Substitutions in a minibinder against a DUF433 protein

The target is a DUF433 domain-containing protein from a Chloroflexota bacterium.

Target sequence: MPSGNQRPEFLTEHPHIIRLQGVHGGRPIVRGTGVSVQTIVALFKQNVSPEQIVEDYDGDLTFAQVYDALSYYYDHPGEIDQYLEENRAALEQGWQPPVSS

Starting binder sequence: NFLESFEKILKEIYKFISEIDKPDKALKIFFEEVYSEYLKHGKNSNSDDDEHDLREAARHLIRYITKKYGGSDGLKSLENLYIDFLHDR

All structures and the effects of all substitutions are inferred from computational predictions, not measured.

Q: What happens with tyrosine in place of Lys28, in the binder's second helix?

A: Predicted binding is about unchanged, and the starting design remains the baseline. Neither side chain touches the target steadily. Elsewhere, binder Glu37 meets target His24 and binder Asp53 forms a salt bridge with target Arg7, without evident benefit.

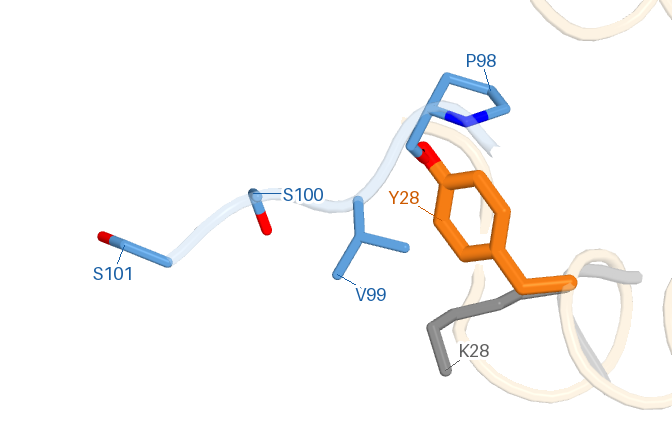
Tyrosine (orange) in place of binder Lys28 (gray), with target Pro98, Val99, Ser100 and Ser101 (blue). Dashes in these pictures mark polar contacts in a single prediction; the description keeps to bonds found in a majority of the models.

Q: How does histidine fare in place of Glu33, in the same helix?

A: The mutant is predicted to bind more weakly and is dropped. Glutamate hydrogen-bonds to target Gln38 and Asn87 and rests against Thr39, whereas histidine only hydrogen-bonds to Thr39. The salt bridge from binder Glu37 to target Arg27 also disappears. A flexible carboxylate may suit this polar patch better than a ring.

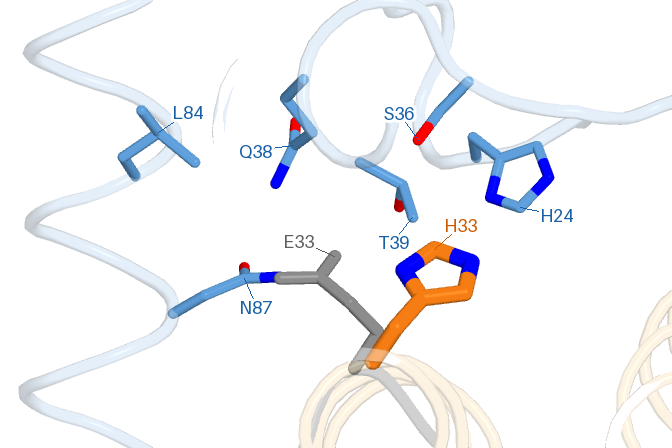
Histidine in place of binder Glu33, with target Gln38, Thr39 and Asn87.

Q: What about lysine in place of Tyr35, also in the second helix?

A: Computed binding goes up, and Lys35 joins the baseline. Lysine lies against target Leu91 and Trp95 as tyrosine does, presumably using its hydrocarbon stem. Around it, binder Leu10 replaces Tyr14 and Phe31 against target Trp95, binder Lys11 reaches target Pro98, and binder Glu37 hydrogen-bonds to target His24. This rearrangement may explain the gain, although binder Glu33 loses its bond to target Gln38.

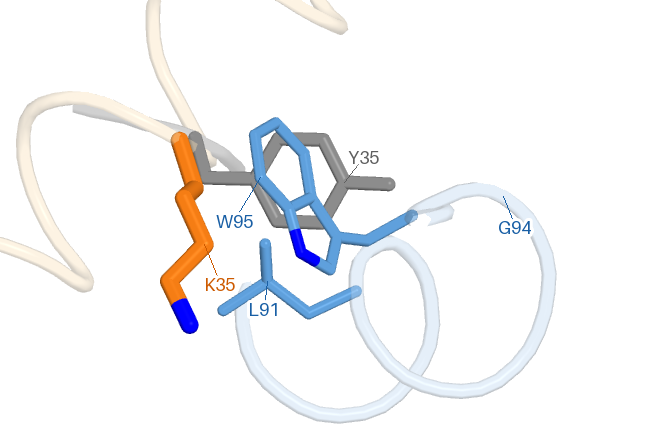
Lysine in place of binder Tyr35, with target Leu91, Gly94 and Trp95.

Q: Suppose the second helix takes phenylalanine in place of Ile29 and leucine in place of Glu33. What follows?

A: Predicted binding is greatly reduced, and neither is kept. In the baseline, Ile29 fits against target Ala42, Leu43 and Gln46, while Glu33 grazes target His24 and Thr39. The mutant cannot be placed reliably on the target, so its contacts are unknown. Crowding by the ring and loss of the carboxylate are both possible causes.

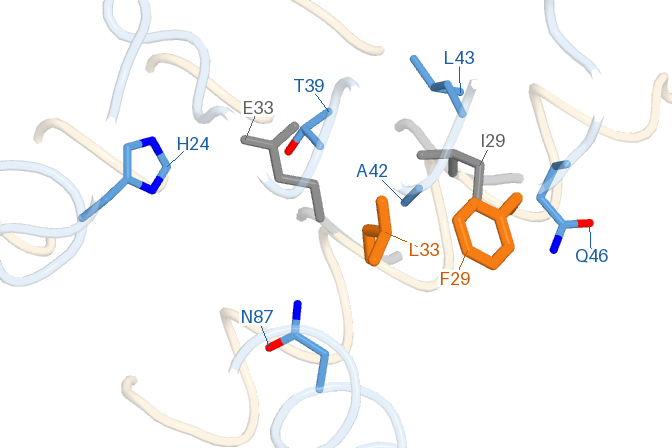
Phenylalanine and leucine in place of binder Ile29 and Glu33, with target His24, Thr39, Ala42, Leu43 and Gln46.

Q: What does glutamate do in place of Tyr38, further along that helix?

A: It is disfavored by the calculation, so tyrosine stays. Tyrosine touches target Trp95, but glutamate finds no lasting partner. Binder Leu10 and Leu39 also lose Trp95, though binder Tyr14 regains it. A carboxylate is probably a poor replacement for an aromatic ring in the nonpolar cluster around this tryptophan.

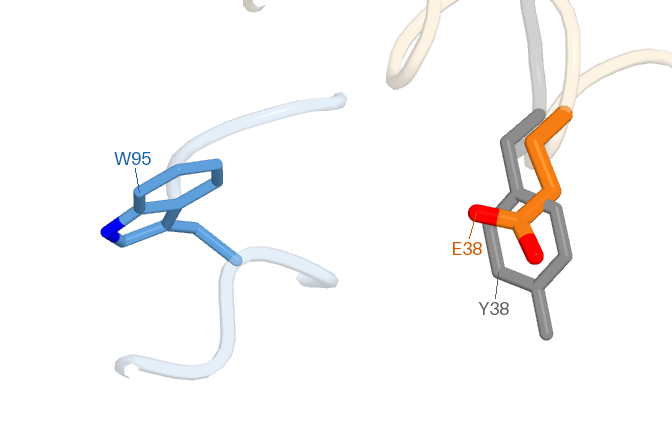
Glutamate in place of binder Tyr38, with target Trp95.

Q: What comes of phenylalanine in place of Tyr14 in the first helix, with histidine in place of Phe30 in the second?

A: Computed binding goes down, and the baseline stands. Position 14 keeps target Pro97 but loses Pro98. Phe30 spans target Leu43, Asp56 and Tyr57, while the smaller, more polar histidine reaches only Tyr57. Binder Leu10 also leaves target Trp95. Thinner packing is a plausible cause, but neither substitution can be blamed alone.

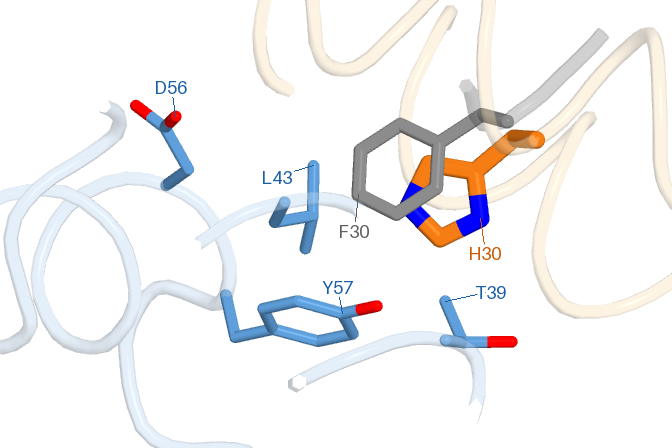
Histidine in place of binder Phe30, with target Thr39, Leu43, Asp56 and Tyr57.

Q: How about valine in place of Ile29 in the second helix, with tyrosine in place of Asp50 in the third?

A: This mutant is predicted to bind more tightly and becomes the baseline. Valine retains the nonpolar contacts with target Ala42 and Leu43 but gives up Gln46, and binder Glu33 settles against target Thr39. Position 50 has no steady contact before or after. These small shifts do not clearly explain the gain or show which substitution supplies it.

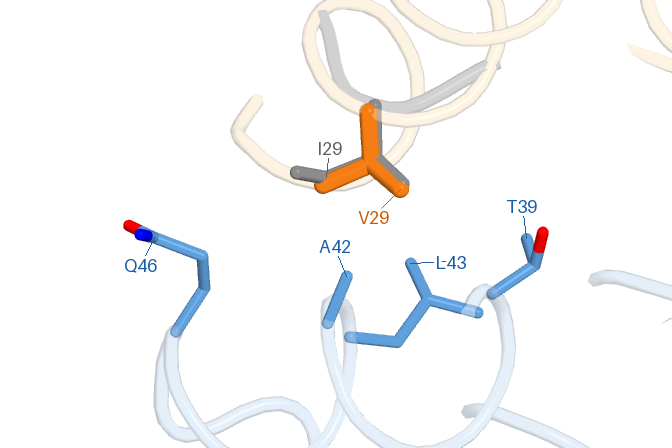
Valine in place of binder Ile29, with target Thr39, Ala42, Leu43 and Gln46.

Q: What results from methionine in place of Lys40 in the second helix and lysine in place of Asp53 in the third?

A: Computed binding falls sharply, and both are discarded. Methionine removes a positive charge near target Arg27 and touches Asn87, which looks helpful. Lys53, however, keeps target Val23 while losing aspartate's hydrogen bond to the target His24 backbone, and binder Asp49 and His52 lose target Gly22 and Val23, respectively. Loosening from this loop may outweigh new contacts by binder Ser36 and His60, though the two substitutions are not tested separately.

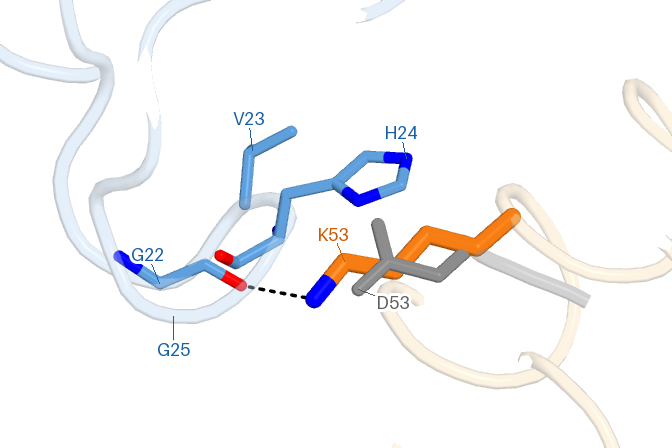
Lysine in place of binder Asp53, with target Gly22, Val23, His24 and Gly25.

Q: Consider threonine in place of Ala26 in the second helix and aspartate in place of Glu56 in the third. How do they fare?

A: Predicted binding is improved, and both enter the baseline. Alanine only brushes target Leu43 and Asp56, whereas threonine sits against both and hydrogen-bonds to that aspartate, although binder Phe30 loses Leu43. The binder's own residue 56 stays marginal, skimming target Thr33, Gly34 and now His24. Threonine's methyl and hydroxyl seem suited to its mixed surroundings, but the credit belongs to the pair.

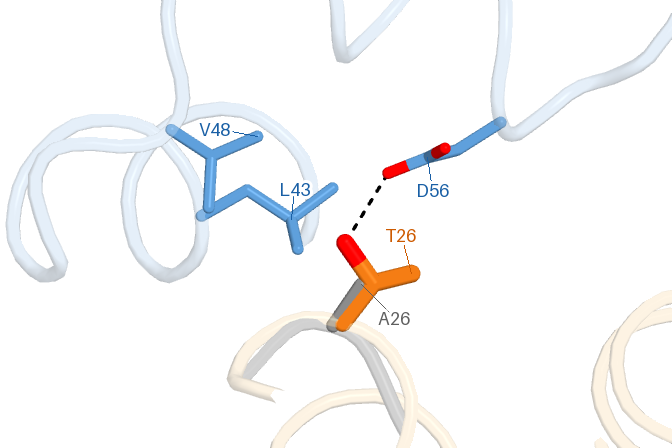
Threonine in place of binder Ala26, with target Leu43, Val48 and Asp56.

Q: What is the effect of serine in place of Asp24 in a binder loop, plus tyrosine in place of His60 in the third helix?

A: Computed binding stays about level, so neither is adopted. Position 24 has no stable target partner either way. Histidine touches target Tyr57, while tyrosine adds target Gly34, Val35 and Asp60, including a hydrogen bond to the Gly34 backbone. More contacts need not mean tighter predicted binding.

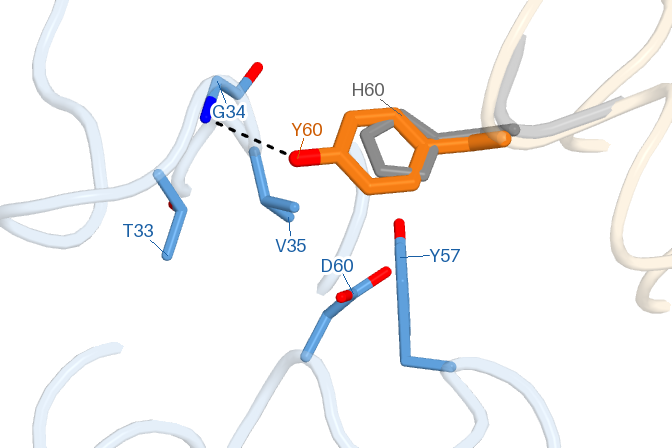
Tyrosine in place of binder His60, with target Gly34, Val35, Tyr57 and Asp60.

Q: And valine in place of Phe31 with methionine in place of Leu39, both in the second helix?

A: The calculation disfavors this mutant, and it is set aside. Valine loses phenylalanine's glancing contact with target Trp95. Leu39 covers target Leu91, Gly94 and Trp95, but methionine keeps only Trp95, which binder Tyr14 now also touches. Altered packing around the tryptophan, from either substitution, may be responsible.

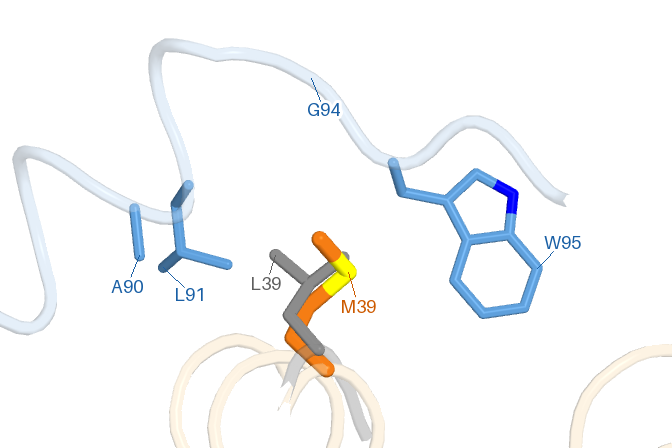
Methionine in place of binder Leu39, with target Ala90, Leu91, Gly94 and Trp95.

Q: What happens with arginine in place of Lys43, in a binder loop?

A: Predicted binding is essentially unchanged, and lysine remains. Both residues are positively charged, and neither engages the target consistently, which probably leaves the interface little to respond to.

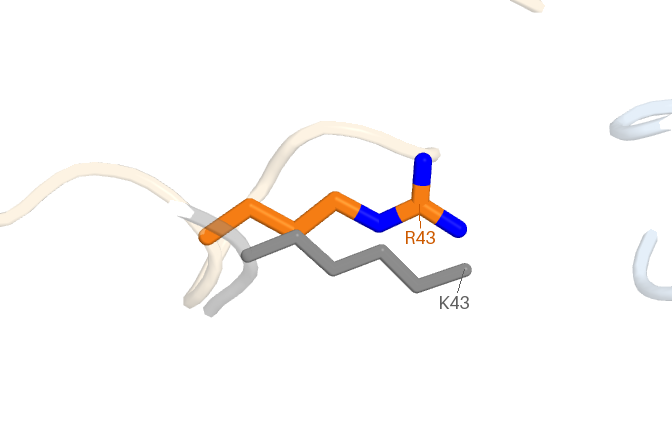
Arginine in place of binder Lys43, with no target residue near enough to draw.

Q: How does the first helix respond to asparagine in place of Lys11 and leucine in place of Tyr14?

A: The mutant is predicted to bind about as tightly as the baseline, which is retained. Lys11 rests on target Pro98, while asparagine only grazes Pro98 and Ser100. Leucine preserves tyrosine's contact with target Pro97, suggesting that an aromatic ring is not essential there.

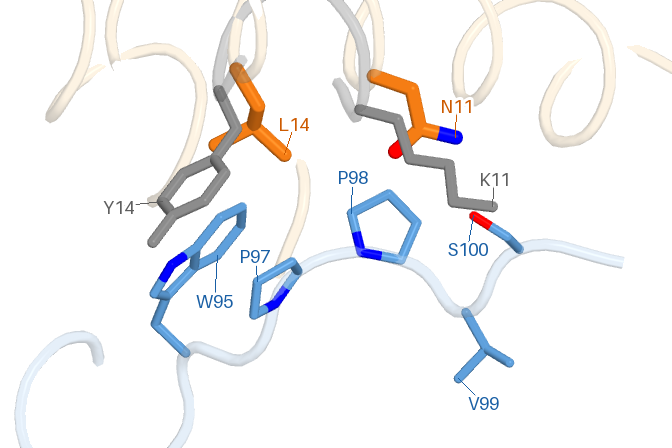
Asparagine and leucine in place of binder Lys11 and Tyr14, with target Trp95, Pro97, Pro98 and Ser100.

Q: What about glutamine in place of Lys35 and isoleucine in place of Leu39, in the second helix?

A: Predicted binding is reduced, so neither is carried forward. Glutamine touches target Leu91 and Trp95 just as lysine does. Isoleucine keeps those same partners and trades target Gly94 for Ala90. Such similar contacts do not explain the decline, though the lost charge or the different branching could matter.

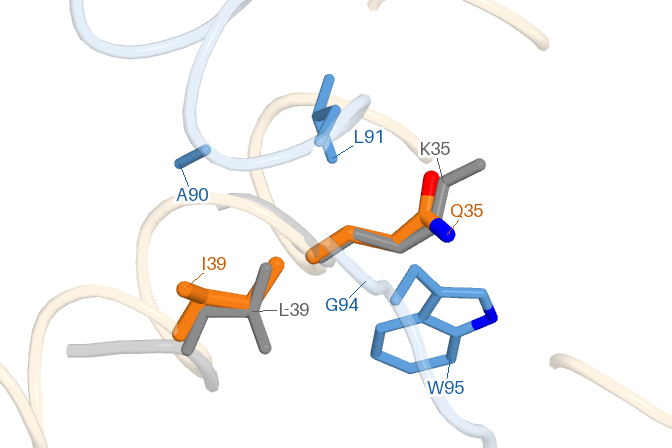
Glutamine and isoleucine in place of binder Lys35 and Leu39, with target Ala90, Leu91, Gly94 and Trp95.

Q: What follows from histidine in place of Lys25 and threonine in place of Leu39, toward opposite ends of that helix?

A: Computed binding hardly moves, and the baseline is kept. Lys25 touches target Gln46 and Val48 and hydrogen-bonds to the Gln46 backbone. Histidine still bonds to Gln46 but loses Val48. Threonine holds target Gly94 and Trp95 without Leu91, and binder Phe30 loses target Thr39. The lost contacts appear dispensable in this combination.

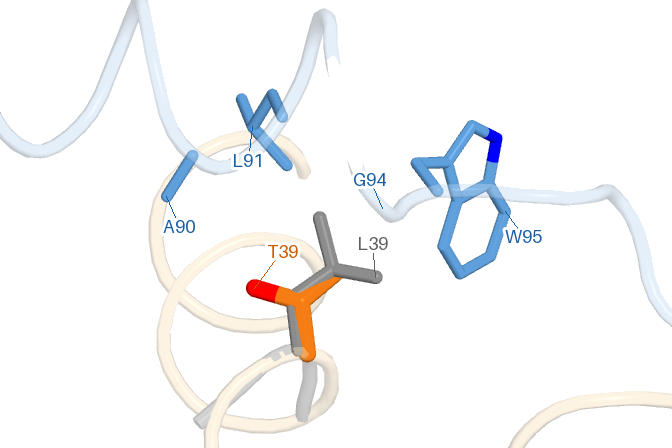
Threonine in place of binder Leu39, with target Ala90, Leu91, Gly94 and Trp95.

Q: How does asparagine in place of Lys25 in the second helix fare alongside alanine in place of Asp53 in the third?

A: Weaker binding is predicted, and the pair is dropped. Asparagine keeps the bond to the target Gln46 backbone but loses Val48. Alanine still touches target His24, but its side chain cannot hydrogen-bond to that backbone, and binder His52 loses target Val23. New contacts by binder Lys11, Val29 and Phe30 apparently do not compensate. Since losing Val48 is tolerated in the previous mutant, the loss of Asp53 is the likelier cause, though this is not isolated.

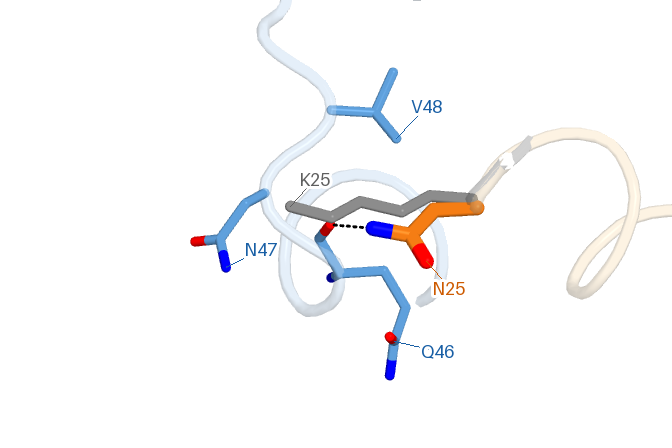
Asparagine in place of binder Lys25, with target Gln46, Asn47 and Val48.

The best design carries Thr26, Val29, Lys35, Tyr50 and Asp56. It is predicted to bind far more tightly than the starting design, and its interface is modelled with confidence.

Final binder sequence: NFLESFEKILKEIYKFISEIDKPDKTLKVFFEEVKSEYLKHGKNSNSDDYEHDLRDAARHLIRYITKKYGGSDGLKSLENLYIDFLHDR

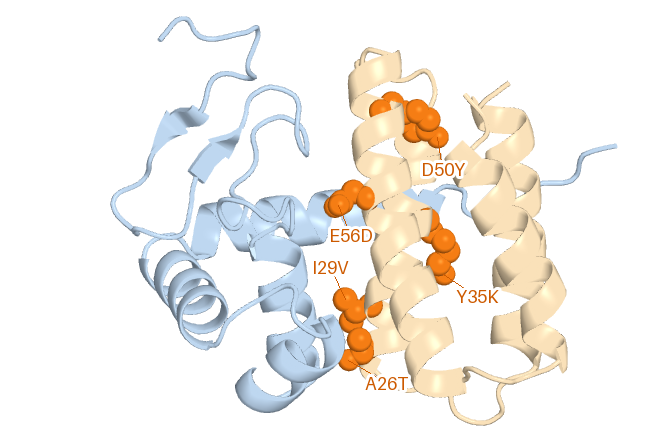
The final complex, with the target in pale blue, the binder in pale orange and the substituted side chains as orange spheres.

The predictions favor a binder whose second helix carries most of the interface. At one end, they favor a hydrogen-bonding residue at binder position 25 for target Gln46, a small hydroxyl-bearing one at 26 for target Leu43 and Asp56, and a compact aliphatic one at 29 for target Ala42 and Leu43. Binder Phe30 suits target Tyr57, and binder Glu33 suits the polar patch around target Thr39. At the other end, target Leu91 and Trp95 appear to want hydrocarbon surface, supplied by binder Lys35 and Leu39, with binder Leu10 also against the tryptophan. Position 39 tolerates threonine in one pairing.

In the third helix, the predictions favor keeping Asp53 bonded to the target His24 backbone, since both mutants lacking it are disfavored. They argue against glutamate at binder position 38, histidine at 33, and especially phenylalanine at 29 with leucine at 33, or methionine at 40 with lysine at 53. Preferences drawn from paired substitutions remain less certain than those tested singly at positions 33, 35 and 38.